# Side-chain swaps in a nanobody against RecX

The target is the regulatory protein RecX from Gammaproteobacteria, known for restraining the recombination protein RecA.

Target sequence: MSSPSIHASPPADSDADDSAERYQRAYASALRLLARREHSVLELRHKLTARSVDAALIERVLVELLDSNLLSDARFTEVYVRGRFERGYGPARIRAELRERGIGDELVQPALEALADDWIASAVRQHSKRFGGGCPDDYRERARQMRFLQQRGFSGEQIRAVLATAGDR

The site considered here is mostly helical, with a few loop residues, and mixes nonpolar and charged side chains. The binder is a 118-residue nanobody with three binding loops, CDR1 to CDR3.

Starting binder: QVQLQESGGGLVQAGGSLRLSCAASGTIDKINLMGWYRQAPGKERELVAGITSKGTTIYADSVKSRFTISRDNAKNTVYLQMNSLKPEDTAVYYCAAIVPRSPLIFYWGQGTQVTVSS

Predicted structure:
């Protein structure tokens, strides 16, 4: 075969149109997700990847969303912490869940500290809801109640505070 | 509170044009994105076009090159010029405004009917 044809004409605009078209579809997909709820950057990247969006386009979409403040890890973290707190989860579990979603301690720690005065009260509410406020009678019952509060994500200090006041409720 | 007022809908023959307007009022200083969604009977509401406060525009594939979104920042009004209308463009068109608060707040207009007859 002789050499392939060599011509330096400008590329056809169809490649540029395809790229702009793919970008606009990716951006629209991201907006639909954000219209339902806040997302972390990592969450949104994963969902767009699952929709077969090219990695370079994903990053361009994320940059534009961050620039326009339509995407914000700080805002996501505030909403996430408050929602999980209201559902009775403790700080250790919330921190782990946020780490899975790509949120670092620089955002997590202040959000948890904003509720510093509320964690024990939340743990008391969860304990009362599950156990009726009853004081554990023996080591096995104490361990059972501790395991429940640990699974909700409360710290050892918070758990001990809850169990120390159980008979007073 | 943001209020959105759409206008410009109606009945038009295929190939015709319409221009939709949406004026935002109220506490509008934080609106980051304005745009248009549409919902045909039995279908989910879909993004048609949007424009950010920085002027970046997006369009659904089905309307690309036929529709043009623009914004008058002084009036907090967005316009959707719809050319070469097709029967499949028939839908209720909703103006939307997005305010990046905790959480994101979406404000919606009441909707304006666009009907494209063959």
């Amino acid at each position: 075969m002789s050499s392939p044809s060599i011509h330096a004409s400008p590329p056809a605009d169809s490649d540029a149109d395809d790229s702009a078209e793919r970008y606009q579809r990716a951006y629209a997909s991201a907006l639909r997700l954000l219209a339902r709820r806040e997302h972390s950057v990592l969450e949104l990247r994963h969902k767009l990847t699952a929709r077969s969006v090219d990695a370079a386009l994903i990053e361009r979409v994320l940059v534009e969303l961050l620039d326009s403040n339509l995407l914000s890890d700080a805002r996501f973290t505030e909403v996430y912490v408050r929602g999980r707190f209201e559902r009775g989860y403790g700080p250790a579990r919330i921190r782990a869940e946020l780490r899975e979603r790509g949120i670092g301690d620089e955002l997590v720690q202040p959000a948890l500290e904003a509720l510093a005065d509320d964690w024990i009260a939340s743990a008391v509410r969860q304990h009362s809801k599950r156990f009726g406020g009853g004081c554990p009678d023996d080591y096995r019952e104490r361990a059972r109640q501790m395991r429940f509060l640990q699974q909700r994500g409360f710290s050892g200090e918070q758990i001990r505070a809850v169990l120390a006041t159980a008979g007073d409720r | 509170q943001v209020q959105l007022q759409e206008s410009g809908g109606g009945l038009v023959q295929a190939g015709g044009s319409l221009r939709l307007s949406c004026a935002a009022s109220g506490t509008i200083d934080k609106i980051n994105l304005m745009g248009w969604y549409r919902q045909a009977p039995g279908k989910e509401r879909e993004l048609v076009a949007g424009i950010t406060s920085k002027g970046t525009t997006i369009y659904a594939d089905s309307v690309k090159s036929r529709f043009t979104i623009s914004r008058d920042n002084a009036k907090n009004t967005v316009y959707l010029q719809m050319n070469s209308l097709k029967p499949e463009d028939t839908a209720v068109y909703y103006c939307a405004a997005i305010v990046p608060r905790s959480p994101l707040i979406f404000y919606w207009g009441q909707g304006t009917q666009v009907t494209v007859s063959s």

Residues are numbered sequentially along each chain, without an antibody numbering scheme. All structures and outcomes here are computed predictions, unverified by experiment. Each variant is made from the running best and compared with it, beginning with the starting binder, which has no reliable modelled placement on RecX.

## p.Pro103Ser

What happens when serine replaces this CDR3 proline?

Prediction: Computed binding goes down, and the swap is dropped. Serine allows more backbone freedom than proline, but neither design docks convincingly, so contacts cannot explain the result.

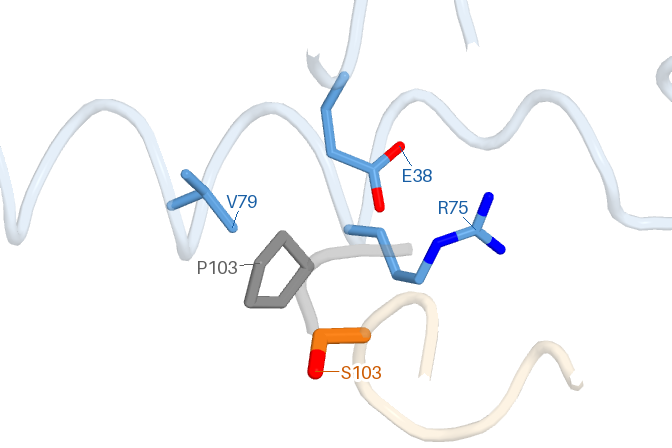
Close-up of p.Pro103Ser with target Glu38, Arg75 and Val79; in close-ups the old side chain is gray, the new one orange and the target's residues blue. These views use one predicted model apiece and draw its polar contacts as dashes; only those that persist from model to model count as bonds in the text.

## p.Thr57Ser + p.Leu104Phe

How does a smaller side chain in CDR2 combine with an aromatic one in CDR3?

Prediction: Predicted binding is weaker, so neither swap is kept. With no dependable placement before or after, their effects cannot be traced to contacts.

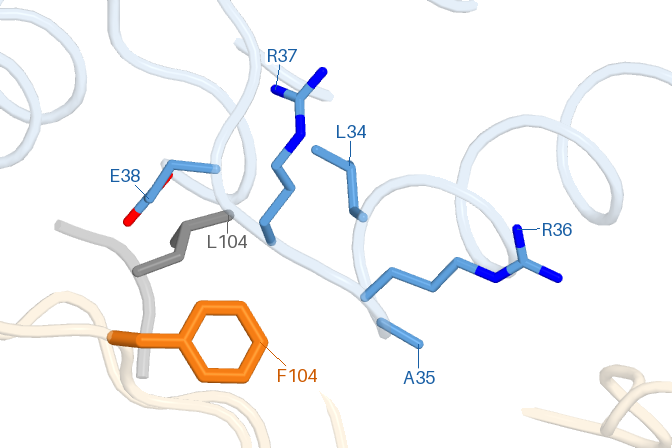
p.Leu104Phe with target Leu34, Ala35, Arg36, Arg37 and Glu38, the old binder laid onto the new pose.

## p.Ile98Gly + p.Pro100Arg + p.Ser102Asn

What follows from giving CDR3 a glycine, an arginine and an asparagine together?

Prediction: The trio is predicted to be harmful and is set aside. It removes a nonpolar side chain, adds charge and probably loosens the loop, but the placement remains too uncertain to identify a cause.

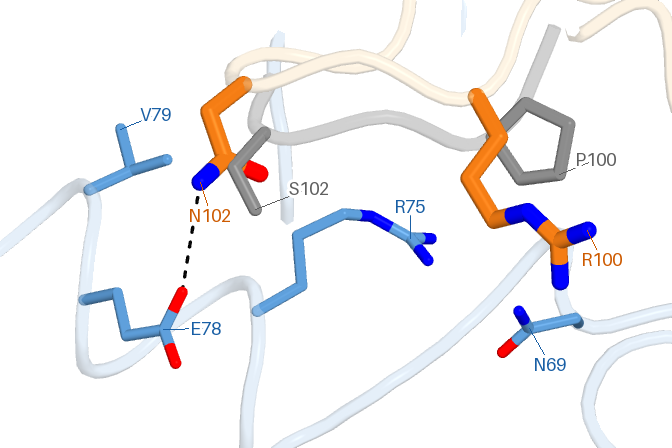
p.Pro100Arg and p.Ser102Asn with target Asn69, Arg75, Glu78 and Val79.

## p.Ile98Pro

What does a proline at this CDR3 position do?

Prediction: The modelled interaction gets weaker, and Ile98 stays. Proline restricts the backbone and offers less nonpolar reach, though there is still no trustworthy interface in which to check either idea.

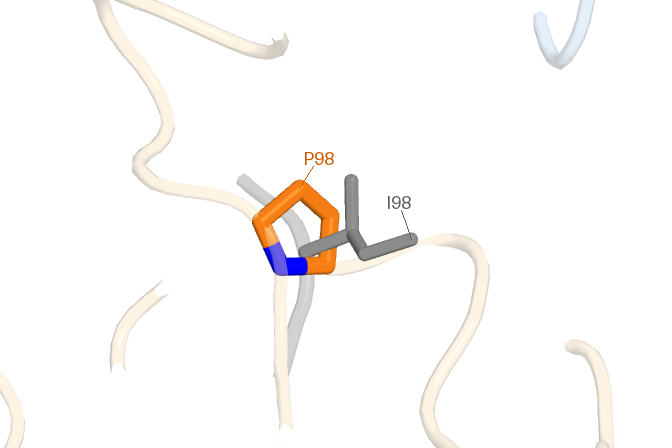
p.Ile98Pro, the old binder laid onto the new pose, with no target residue close enough to draw.

## p.Leu33Met

How does methionine compare with leucine in CDR1?

Prediction: Computed binding goes up, and this variant becomes the running best. The binder now has a credible placement, with Met33 resting against target Leu31 and Leu70. Methionine is as nonpolar as a buried spot needs, yet longer and more flexible than leucine, which may help it fit these two side chains.

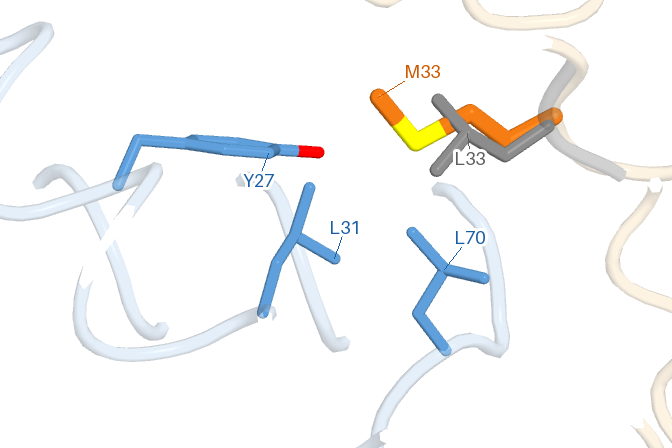
p.Leu33Met with target Tyr27, Leu31 and Leu70.

## p.Leu104Val

What is the effect of shortening this CDR3 side chain by one carbon?

Prediction: Predicted binding is much weaker, so Leu104 is retained. The leucine lies against target Leu70 and Arg75 while its backbone hydrogen-bonds to target Glu38. With valine, the binder loses its settled placement. A shorter side chain that branches next to the backbone probably cannot maintain this arrangement.

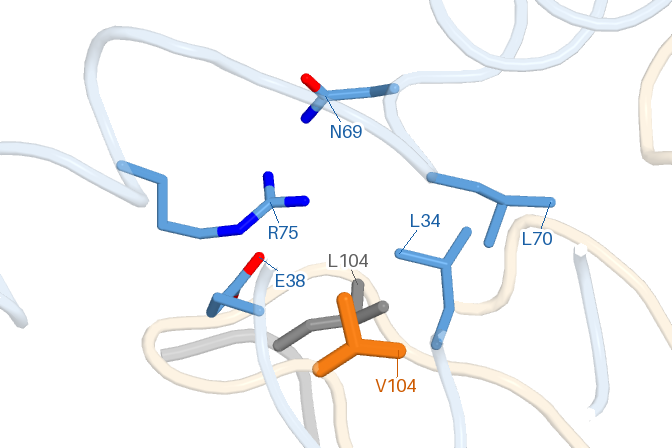
p.Leu104Val with target Leu34, Glu38, Asn69, Leu70 and Arg75.

## p.Pro103Ser

What does this CDR3 swap do with Met33 present?

Prediction: The modelled interaction gets stronger, and Ser103 joins the running best. Pro103 sits against target Glu38 and Val79, whereas serine only grazes them and Arg75. Hydrogen bonds from the binder's Arg101 backbone to target Arg75, and from binder Ser102 to target Glu78, also disappear. These losses do not explain the gain. The same swap is predicted to be harmful in the starting binder, so its effect depends on the background.

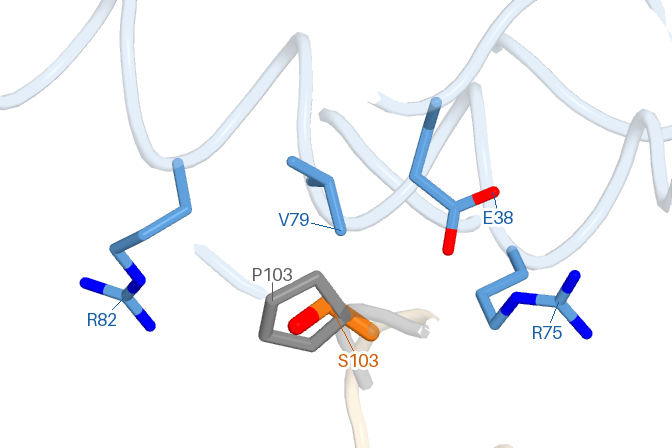
p.Pro103Ser with target Glu38, Arg75, Val79 and Arg82.

## p.Thr56Arg + p.Leu104His

How does the binder fare with arginine in CDR2 and histidine in CDR3?

Prediction: Computed binding goes down sharply, and both swaps are discarded. Beforehand, Thr56 touches target Glu64, and Leu104 holds its contacts with target Glu38, Leu70 and Arg75. Afterwards no reliable placement remains. A polar ring may be a poor substitute for leucine, but the arginine could also contribute.

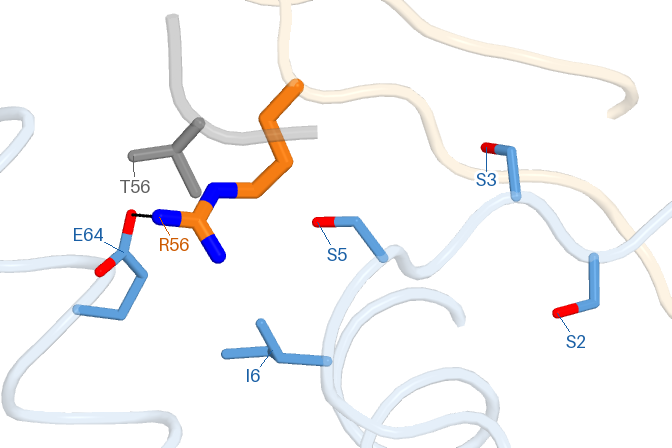
p.Thr56Arg with target Ser2, Ser3, Ser5, Ile6 and Glu64.

## p.Ile58Leu

Does moving a side-chain branch in CDR2 matter?

Prediction: The swap is predicted to be very harmful, and Ile58 stays. Isoleucine nestles against target Gln24 and Tyr27, while the leucine variant fails to dock convincingly. The two residues are isomers, so shape is the likely issue: isoleucine branches at the carbon next to the backbone, leucine one carbon farther out.

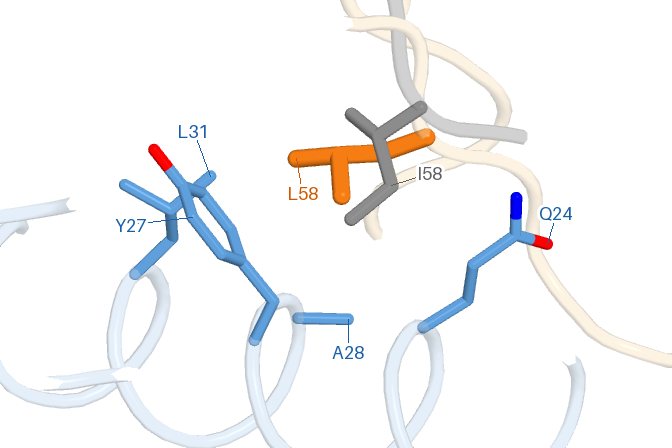
p.Ile58Leu with target Gln24, Tyr27, Ala28 and Leu31.

## p.Tyr59Gln + p.Leu104Asp

What comes of putting glutamine in CDR2 and aspartate in CDR3?

Prediction: The modelled interaction gets far weaker, and the running best is unchanged. Tyr59 only brushes target Gln24, whereas Leu104 is well engaged, and the variant has no dependable placement. Aspartate would bring a negative charge beside target Leu70 and Glu38, making it the likelier culprit, although the swaps are not separated.

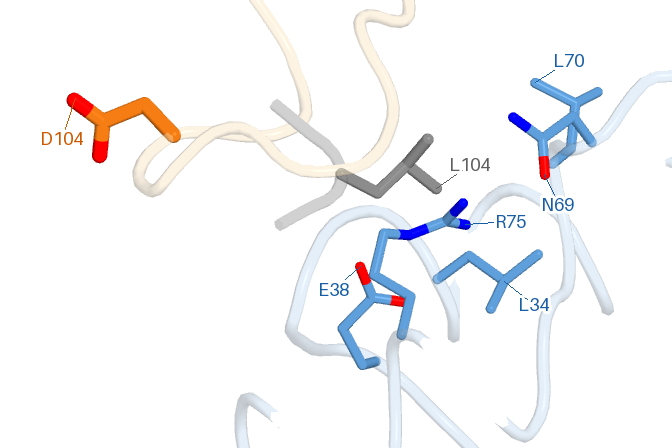
p.Leu104Asp with target Leu34, Glu38, Asn69, Leu70 and Arg75, the variant laid onto the earlier design's pose.

## p.Pro100Ala + p.Ser103Lys

What do an alanine and a lysine in CDR3 do together?

Prediction: Predicted binding is much stronger, and both swaps are carried forward. Local contacts hardly change: position 100 still skims target Asn69 and Arg75, and position 103 skims target Glu38, Arg75 and Val79. Elsewhere, binder Thr52 comes to rest on target Ser68. Removing proline's constraint may let the binder seat better, but this pair alone cannot show which swap matters.

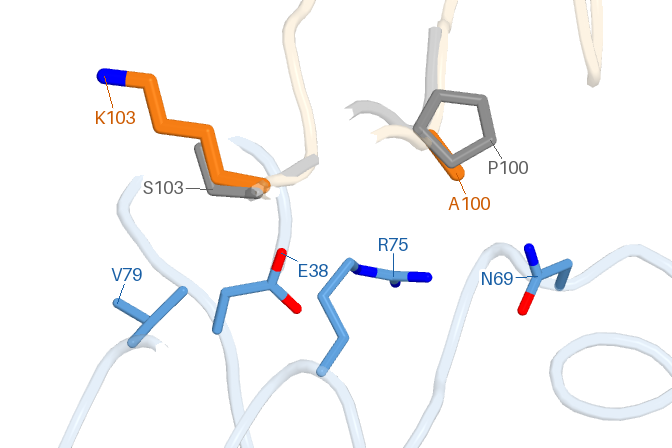
p.Ser103Lys and p.Pro100Ala with target Glu38, Asn69, Arg75 and Val79.

## p.Lys103Ser

What happens if position 103 returns to serine while Ala100 remains?

Prediction: Computed binding is about the same, and the running best keeps Lys103. Both side chains make only glancing contact with target Glu38, Arg75 and Val79. The lysine's charge therefore appears dispensable, which points to p.Pro100Ala as the main source of the preceding gain.

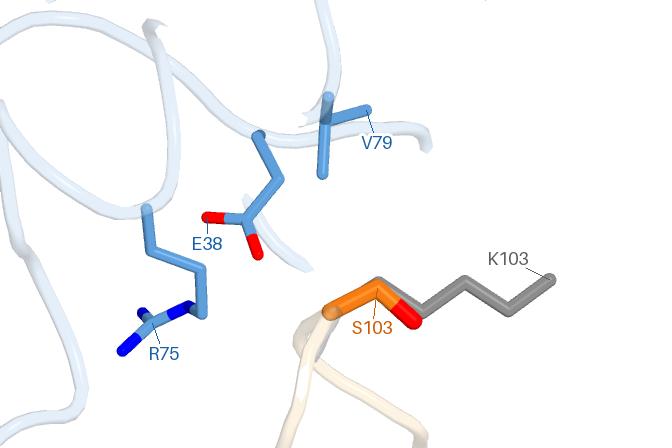
p.Lys103Ser with target Glu38, Arg75 and Val79.

## p.Ile58Val + p.Leu104Phe

How does trimming a CDR2 side chain combine with enlarging one in CDR3?

Prediction: Computed binding goes down steeply, and neither swap is adopted. Position 58 keeps target Tyr27 but trades Gln24 for Ala28. Leu104 here leans on target Leu34 and Leu70; phenylalanine adds packing against target Glu38 and Arg75 but lacks the backbone hydrogen bond to Glu38.

The binder also seems to shift. Its Tyr37 gains contacts with target Leu31 and Ala35, and its Glu44 forms a salt bridge with target Arg36, while its Met33 leaves target Tyr27 and its Thr52 leaves target Ser68. The bulky ring may be displacing the binder, though valine's share is unknown.

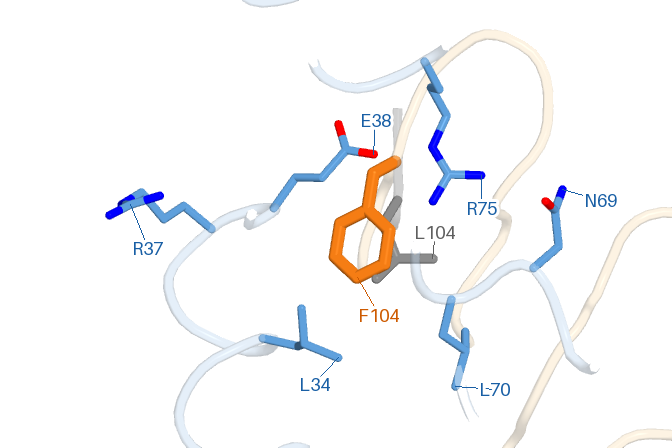
p.Leu104Phe with target Leu34, Arg37, Glu38, Asn69, Leu70 and Arg75.

## p.Asp29Ser

Does removing a negative charge from CDR1 make a difference?

Prediction: The swap is predicted to be harmless but brings no clear gain, so Asp29 stays. Neither side chain makes lasting contact with the target, which probably explains the indifference.

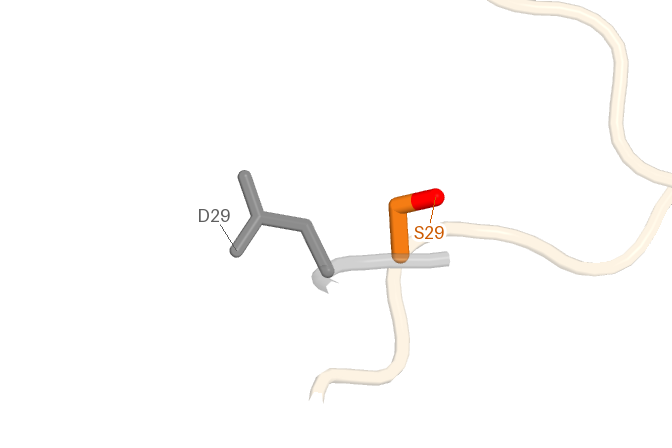
p.Asp29Ser, with no target residue close enough to draw.

## p.Ile58Thr + p.Ser102Val + p.Ile105Val

What results from a threonine in CDR2 and two valines in CDR3?

Prediction: The modelled interaction gets stronger, and all three swaps enter the running best. Thr58 keeps isoleucine's early branch and its contact with target Tyr27, but gives up packing against Gln24. Val102, like the serine before it, only grazes target Arg75 and Val79, and position 105 has no steady target contact either way.

The binder also loses a hydrogen bond from its Tyr59 backbone to target Gln24 and a salt bridge from its Asp61 to target Arg25. The contacts leave the gain unexplained, and no single swap can be credited.

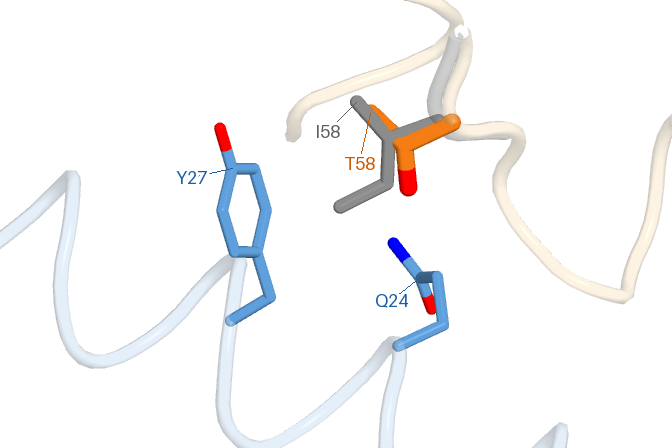
p.Ile58Thr with target Gln24 and Tyr27.

## p.Phe106Tyr

What does adding a hydroxyl to this CDR3 ring do?

Prediction: Predicted binding is far weaker, so Phe106 remains. Phenylalanine covers target Leu31, Leu34 and Ala35, but tyrosine keeps only Ala35. Binder Met33 also loses target Tyr27, and binder Ala100 loses target Asn69. Hydrogen bonds from binder Thr58 and Tyr59 to target Gln24, and a salt bridge from binder Asp61 to target Arg25, appear without making up the difference. The hydroxyl probably fits poorly on this nonpolar patch and pushes the ring away.

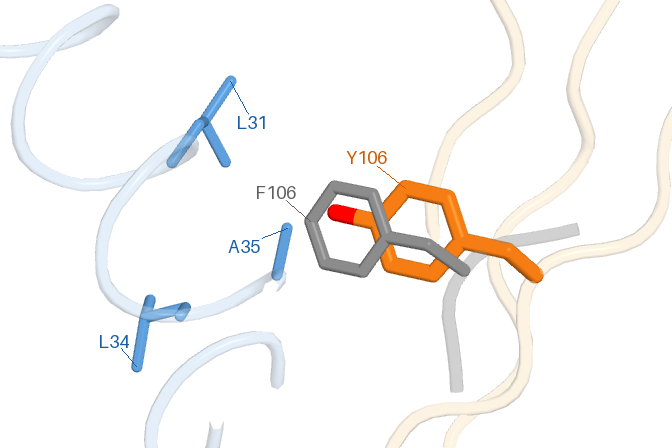
p.Phe106Tyr with target Leu31, Leu34 and Ala35.

## The overall best design

The best design carries p.Leu33Met + p.Ile58Thr + p.Pro100Ala + p.Ser102Val + p.Pro103Lys + p.Ile105Val. Its predicted binding is much stronger than the starting binder's, and its interface is modelled with confidence.

Final binder: QVQLQESGGGLVQAGGSLRLSCAASGTIDKINMMGWYRQAPGKERELVAGITSKGTTTYADSVKSRFTISRDNAKNTVYLQMNSLKPEDTAVYYCAAIVARVKLVFYWGQGTQVTVSS

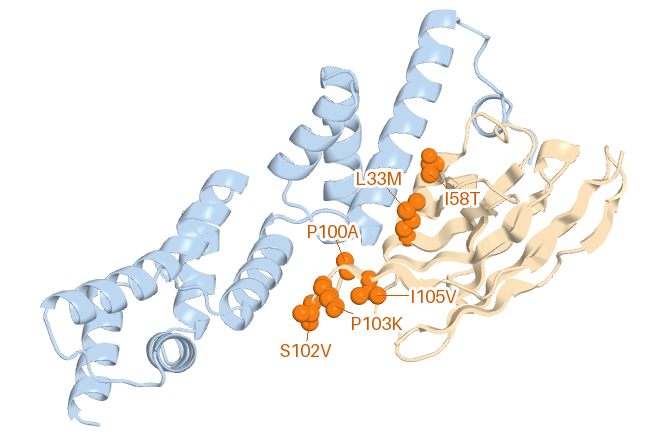
The whole final complex, with the target pale blue, the binder pale orange and the side chains that differ from the start as orange spheres.

## What RecX wants from a binder

The predictions favor closely fitted nonpolar side chains over the target's Tyr27, Leu31, Leu34, Ala35 and Leu70. Three binder positions stand out: flexible methionine at 33, phenylalanine at 106, and leucine at 104, whose backbone also bonds to target Glu38. Binder Ile98 adds packing on target Leu70, and framework Leu47 on target Ala28.

At binder position 58, against target Tyr27, the predictions favor an early branch, as in isoleucine or threonine, although valine appears only in an unfavorable pair. Alanine is preferred to proline at 100, while 103 accepts serine or lysine and 29 accepts aspartate or serine.

Around this core, binder Asn32 hydrogen-bonds to the backbone of target Ser68, binder Thr52 rests on that same residue, and binder Lys54 forms a salt bridge with target Asp67. Binder Asp61 sits near the like-charged target Glu21. No variant changes these four binder residues.

The predictions argue against leucine at 58, tyrosine at 106 and replacing Leu104: every variant that alters it fares worse, though only valine is tried alone. They also disfavor trading the nonpolar fit for extra hydrogen bonds or salt bridges at the edge.